# Side chains at the interface of a minibinder and a DUF177 protein

The starting design is a helical minibinder of 81 residues that lays two helices against a DUF177 domain-containing protein from Bdellovibrionota.

Target sequence: MLKAQTHITAFPAGQTKIFEMDESVDWLGSLLSELNEEVSKDELAELETDMFLTMDGEVSRKKTGKLEDHIKVSAKLSTVFATRCIKSGKAMVDNLELDIKFVVIDHELISRYGYEEQTSLFVDEDEYELYSSKDNQFDLKEIIHEFIWLNKDPYPTLESED

Starting design: SNDEIEYLEFEIAFTERKIRKVERFIAEVEREIERVEDAIESEEDADELEKLEAKLKQLEAKLEYLEGRLASLKASLAALQ

Predicted structure:
Amino acid sequence: MLKAQTHITAFPAGQTKIFEMDESVDWLGSLLSELNEEVSKDELAELETDMFLTMDGEVSRKKTGKLEDHIKVSAKLSTVFATRCIKSGKAMVDNLELDIKFVVIDHELISRYGYEEQTSLFVDEDEYELYSSKDNQFDLKEIIHEFIWLNKDPYPTLESED
Amino acid sequence: SNDEIEYLEFEIAFTERKIRKVERFIAEVEREIERVEDAIESEEDADELEKLEAKLKQLEAKLEYLEGRLASLKASLAALQ
């Protein structure tokens, strides 16, 4: 289980850890609650759909190469949540499936290697979103929140209204 | 103290990186809007035009949303400085 505030030293270097997490983990549950916040509890119950948020993937840590001590995360995020149709105002169900790939490097490497203007890096032939750590820590909840909110439909509509 | 200054400098840099990510997404949406507008100009099928115009409205709404997030992040950055 990955914590909202993640310490890179919790991961053995040279190993890959597999994780499977859902909304029963408090910080993922908080993200799902935030997604559902436009809908009342009564409306949520009336939708008769089980709302969920899952994140399954792997974390690896390496202490070698040009990125020095770094974390790579590769995961799939899937969520079904409640929101409002922008045309009718009715409560509705929406969903989102994301491929999440990011790398975390020490914040000092940003200026040292001139990464100030880059938002991503190629690592092992794949593109990873670039984030930084300080004091061997990074805010995993904030990273996942950013992935969700940049990719979700902010103004969804019911298909029957198209 | 030095710890407070160092933490503030980290918070500023972190917020600046979030701003850059939102700016990248805005640029991506702007490019997609341009592609859809070009497709609308060359499309003669009424059903396809209706789909393209609906997509354009969705993209314009997403652009407005991202610009709101950008403004909020810039306000947060100003408050840190």

The binder's first helix runs along a largely acidic surface. Its K18 forms a salt bridge with target E142, while K21 and R24 both reach target T119 and E129. Binder R17 and R20 donate hydrogen bonds to the target's backbone. Among these charged residues, F10 rests on target H107 and K134, F14 on target E142, and F25 on target L150. From the second helix, A61 and Y65 lean against the target loop containing P154 and Y155.

All structures here are computed, and every binding outcome is a prediction from a modelled interface rather than a measurement. Each step mutates the best binder so far, called the reference, and is compared with it.

Step 1. The Y65F mutant is predicted to bind the target less avidly than the reference. Binder Y65 lies against target P154 and Y155, and phenylalanine keeps the ring while removing the hydroxyl. The hydroxyl therefore seems useful, but the starting contacts do not show why, and the mutant cannot be placed reliably on the target. Y65 stays.

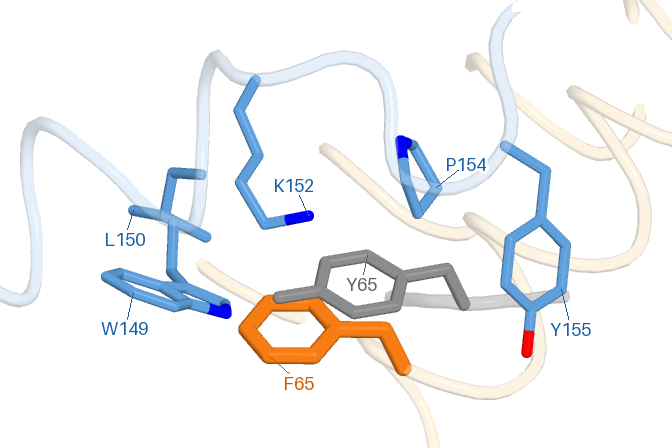
Y65F beside target P154 and Y155, with the old side chain in gray, the new one in orange and target residues in blue. Throughout, dashed lines are the polar contacts of just the one model drawn; some don't hold up in repeat predictions, and the text doesn't count them.

Step 2. The binder bearing R24K underperforms the reference in predicted binding. R24 makes a hydrogen bond to target T119 and a salt bridge with E129. Lysine keeps the charge, yet gives no dependable model of the complex. Arginine's longer reach and branched tip may be needed to serve both partners, and it is retained.

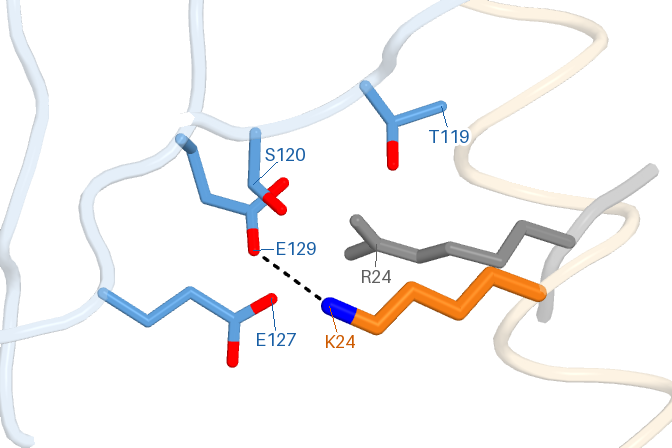
R24K near target T119, S120, E127 and E129.

Step 3. R24F is expected to impair binding to the target. Phenylalanine offers bulk but can form neither the hydrogen bond to target T119 nor the salt bridge with E129, and the binder's placement becomes uncertain. Size alone apparently cannot replace these polar contacts, so the mutation is dropped.

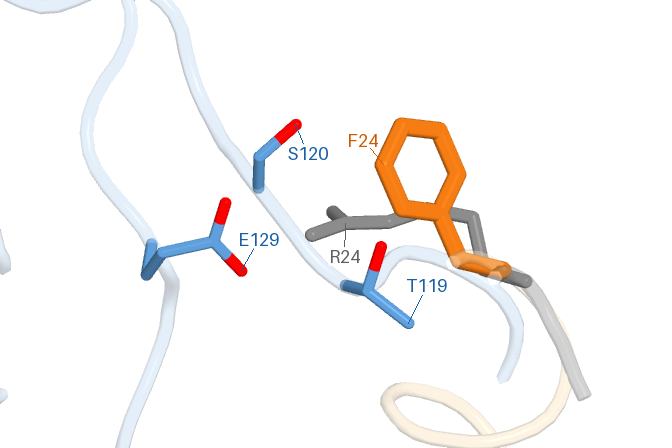
R24F, laid onto the earlier design's pose, with target T119, S120 and E129.

Step 4. What R24G produces is weaker predicted binding. Glycine removes the side chain that reaches target T119 and E129, and it also tends to destabilize helices. No trustworthy bound arrangement emerges. Taken together, the three substitutions suggest that this site favors arginine's combination of charge and shape, and R24 remains.

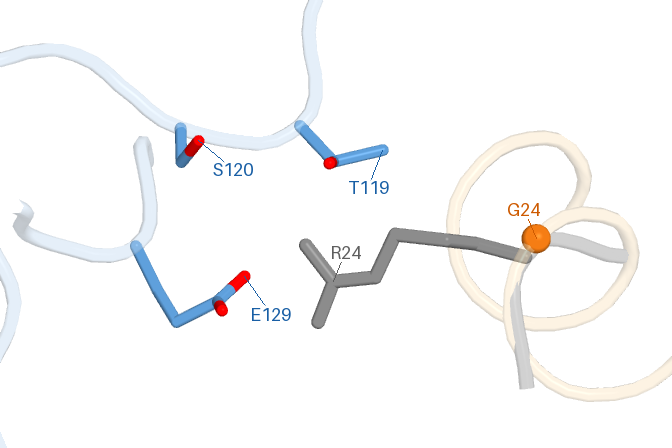
R24G opposite target T119, S120 and E129.

Step 5. If the binder takes on R20V+F25L, its engagement with the target is predicted to be impaired. R20 bonds to the backbone of target E116 and rests on E117, while F25 covers target L150. Valine's side chain cannot donate that hydrogen bond, and leucine offers less surface than phenylalanine. Either loss could matter, but the mutations arrive together and their contacts cannot be assigned. Neither is kept.

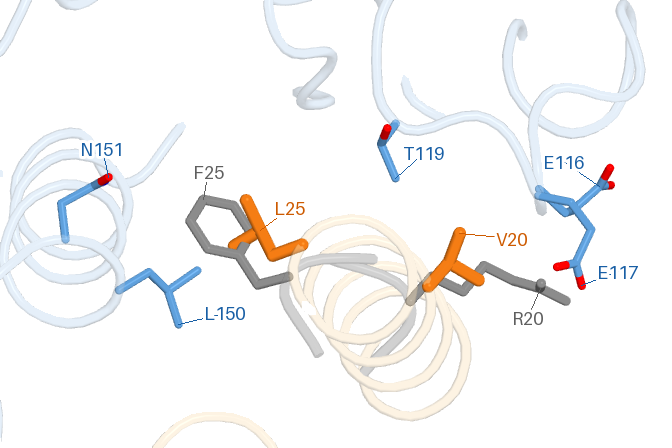
R20V+F25L with target E116, E117, T119, L150 and N151.

Step 6. In the R69W variant, the binder's predicted hold on the target is far stronger. R69 only grazes target H145, whereas tryptophan settles against target W149 and L150. Covering these hydrophobic side chains with a broad indole ring probably explains much of the gain. The first helix adjusts too: K18 now touches target E146, and K21 gains a salt bridge with E146 and a hydrogen bond to target Y131 while losing its bond to the T119 backbone. This variant becomes the reference.

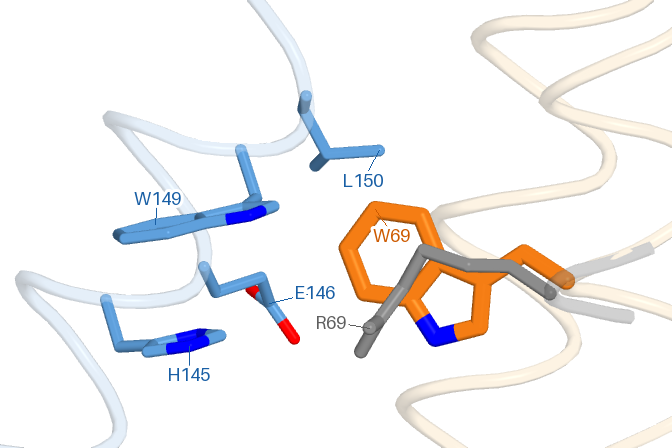
R69W among target H145, E146, W149 and L150.

Step 7. The F10E mutant is expected to bind less avidly than the reference. The phenyl ring spans target H107 and K134. Glutamate still touches K134 and forms a salt bridge with it, but loses H107. An ion pair must compete with water, and here it seems to be worth less than the ring's packing. F10 is retained.

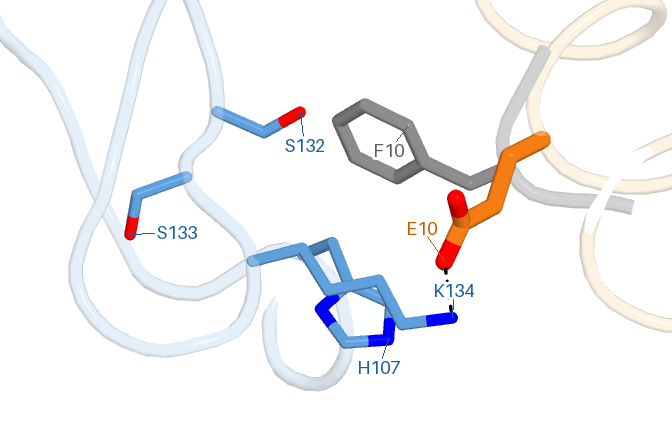
F10E beside target H107, S132, S133 and K134.

Step 8. The binder bearing K18R+K62I falls far below the reference in predicted binding. K18 pairs with target E142 and touches E146, while K62 bonds to the backbone of target L150 and lies along P154. Arginine preserves the charge at 18, but isoleucine's side chain cannot make the hydrogen bond at 62. That makes K62I the more plausible cause, although this step does not separate the two and yields no reliable complex. Both are discarded.

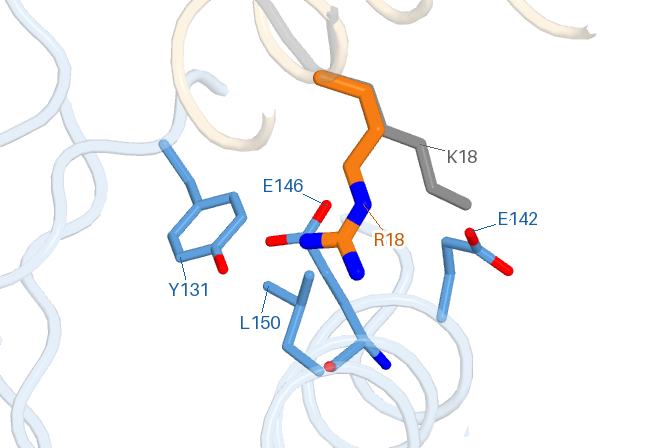
K18R, laid onto the earlier design's pose, with target Y131, E142, E146 and L150.

Step 9. R20K+V22L leaves predicted binding about where it was. K20 loses arginine's hydrogen bond to the backbone of target E116, but keeps the packing on E116 and E117 and the salt bridge with E117. Binder position 22 only brushes target L150, whether valine or leucine. Elsewhere, K18 loses its contact with target E146, and Y65 loses a hydrogen bond that it makes to the backbone of target W149 in the reference. These losses appear tolerable, but with no advantage the pair is not carried forward.

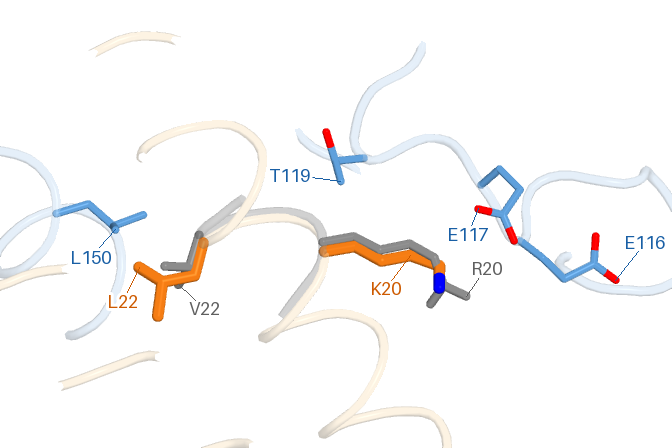
R20K+V22L with target E116, E117, T119 and L150.

Step 10. What Q58R produces is essentially unaltered binding in the model. Glutamine's hydrogen bond to target D153 gives way to a salt bridge with D153 and a hydrogen bond to target T157. The cost of desolvating and ordering a long, charged side chain may cancel the added attraction. Q58 stays.

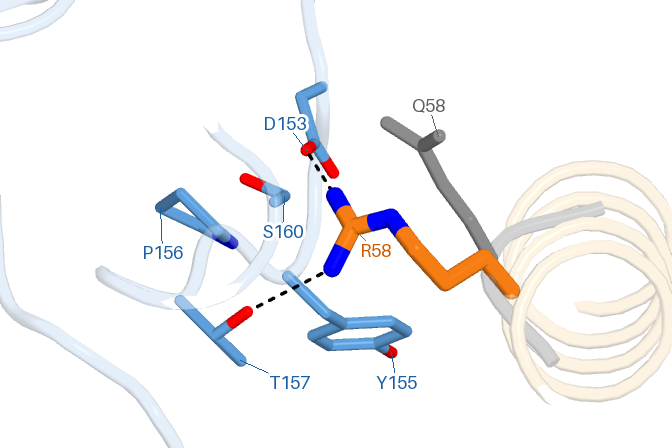
Q58R near target D153, Y155 and T157.

Step 11. If the binder takes on K21R+A61Y, its engagement with the target is expected to be enhanced. R21 keeps lysine's salt bridges with target E129 and E146 and adds hydrogen bonds to the backbone of T119 and L130, while binder R17 gives up its own bond to L130. Y61 keeps alanine's contact with target Y155 and extends to I86, and nearby Q58 gains packing against target D153. The richer polar network, the larger ring or both could be responsible. Both mutations enter the reference.

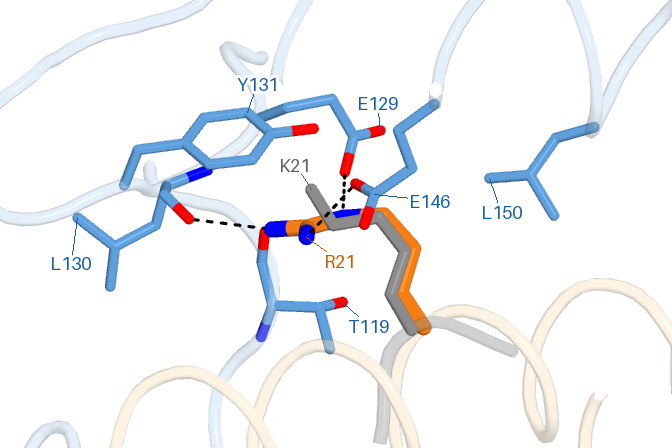
K21R among target T119, E129, L130, Y131, E146 and L150.

Step 12. In the K62H variant, the binder's modelled hold on the target is weaker. Histidine still rests on target P154 but lacks lysine's hydrogen bond to the L150 backbone, probably because it is shorter. Binder Y65 also loses its bond to the backbone of target W149, and Q58 its packing on target D153. New contacts from R17, R20 and Y65 to target L130, E117 and Y155, respectively, apparently do not compensate. K62 remains.

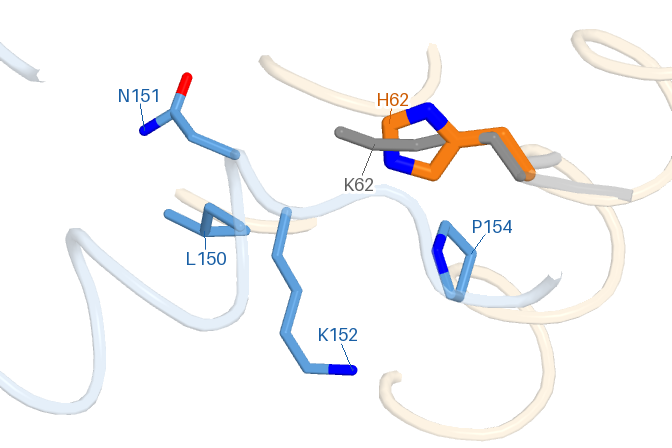
K62H beside target L150, N151, K152 and P154.

Step 13. The F14K mutant is predicted to bind more avidly than the reference. By this stage F14 rests on target Y131. Lysine exchanges that contact for a salt bridge with target E142, against which binder K18 now packs as well. A second positive charge seems to suit this acidic patch better than an aromatic ring does. F14K is carried forward.

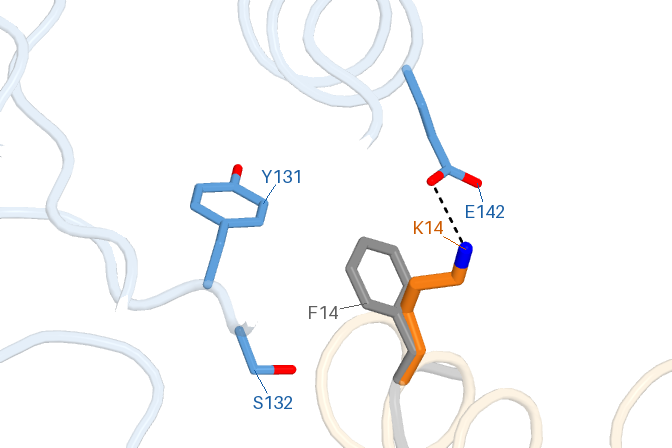
F14K with target Y131, S132 and E142.

Step 14. The binder bearing R21M+K62R is computed to underperform the reference. Methionine fits against target T119, E129 and L150, but forfeits arginine's hydrogen bonds and its salt bridges with E129 and E146. R62 keeps the bond to the backbone of target L150 and adds one to that of K152, while losing contact with P154. The dismantled network at 21 is the likelier cause, though K62R may contribute. The reference is unchanged.

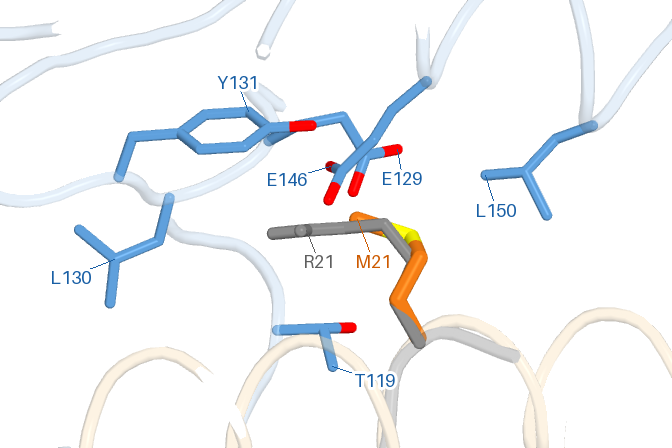
R21M among target T119, E129, L130, Y131, E146 and L150.

Step 15. R17M scarcely moves predicted binding. Methionine loses arginine's hydrogen bond to the backbone of target Q118 but preserves the packing on L130, and binder R20 gains a contact with target E116. Position 17 may therefore contribute mainly through the nonpolar length of its side chain. The reference keeps R17.

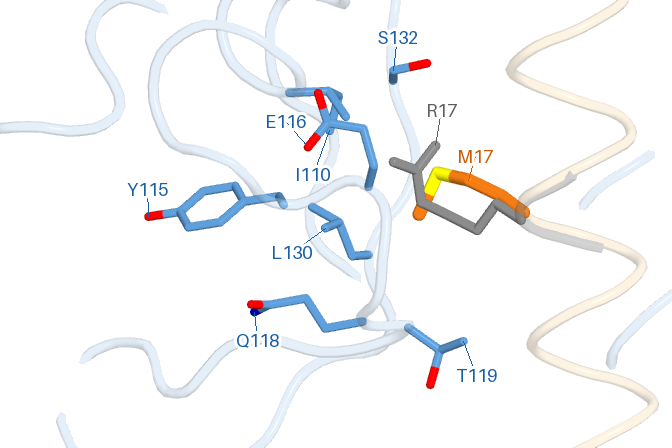
R17M near target Y115, E116, Q118 and L130.

Step 16. What K18R produces is much the same predicted binding. Lysine packs against target E142 and pairs with its charge, whereas arginine bridges both E142 and E146, and binder W69 gains a contact with E146. The extra salt bridge brings no clear benefit, so K18 stays. This tolerance also points to K62I as the cause of the large loss in step 8, although the reference has changed since then.

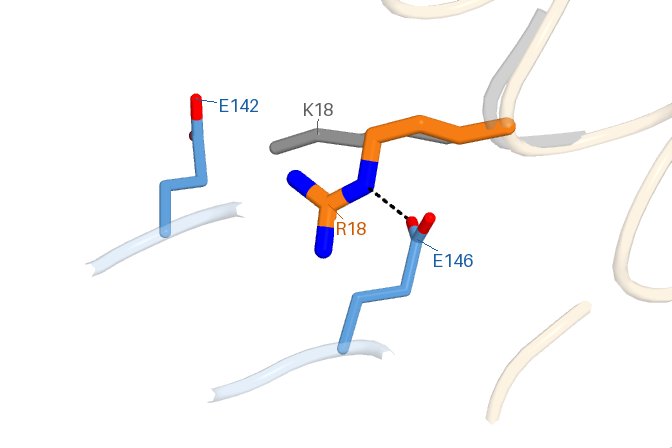
K18R facing target E142 and E146.

The best design is the reference reached in step 13. It carries F14K+K21R+A61Y+R69W, has a confidently modelled interface, and is predicted to bind far better than the starting design.

Final design: SNDEIEYLEFEIAKTERKIRRVERFIAEVEREIERVEDAIESEEDADELEKLEAKLKQLEYKLEYLEGWLASLKASLAALQ

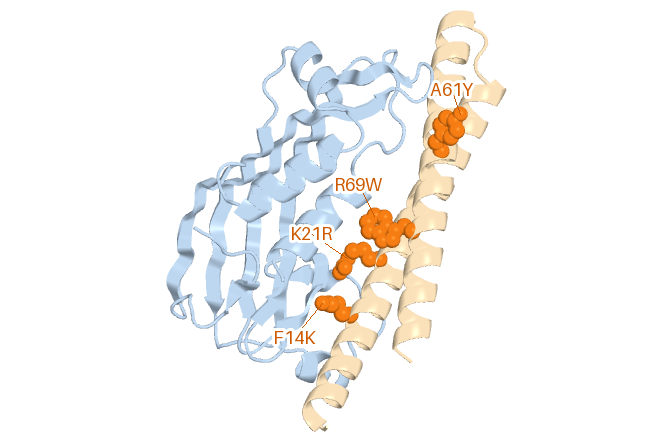
The whole final complex, with the target in pale blue, the binder in pale orange and the side chains that differ from the start as orange spheres.

The predictions favor a binder that covers the target's hydrophobic patch with one helix and meets its glutamates with the other. On the second helix, tryptophan at 69 over target W149 and L150 gives the largest predicted gain. Tyrosine at 65 and lysine at 62 combine packing on target P154 with hydrogen bonds to the nearby backbone. Tyrosine at 61 reaches target I86 and Y155, though its predicted benefit is seen only together with arginine at 21.

On the first helix, the predictions favor arginines at 21 and 24 around target T119 and E129, positive side chains at 14 and 18 facing target E142, and a phenyl ring at 10 against target H107 and K134. Binder positions 17, 18 and 58 accept the single substitutions tried, as 20 and 22 accept a conservative pair, so an added salt bridge is no guarantee of improvement. The changes to avoid are replacing R24, removing the hydroxyl of Y65, putting glutamate at 10 and shortening K62 so that it cannot bond to the target's backbone. Paired mutations also caution, less directly, against a nonpolar residue at 21 and against valine at 20 with leucine at 25.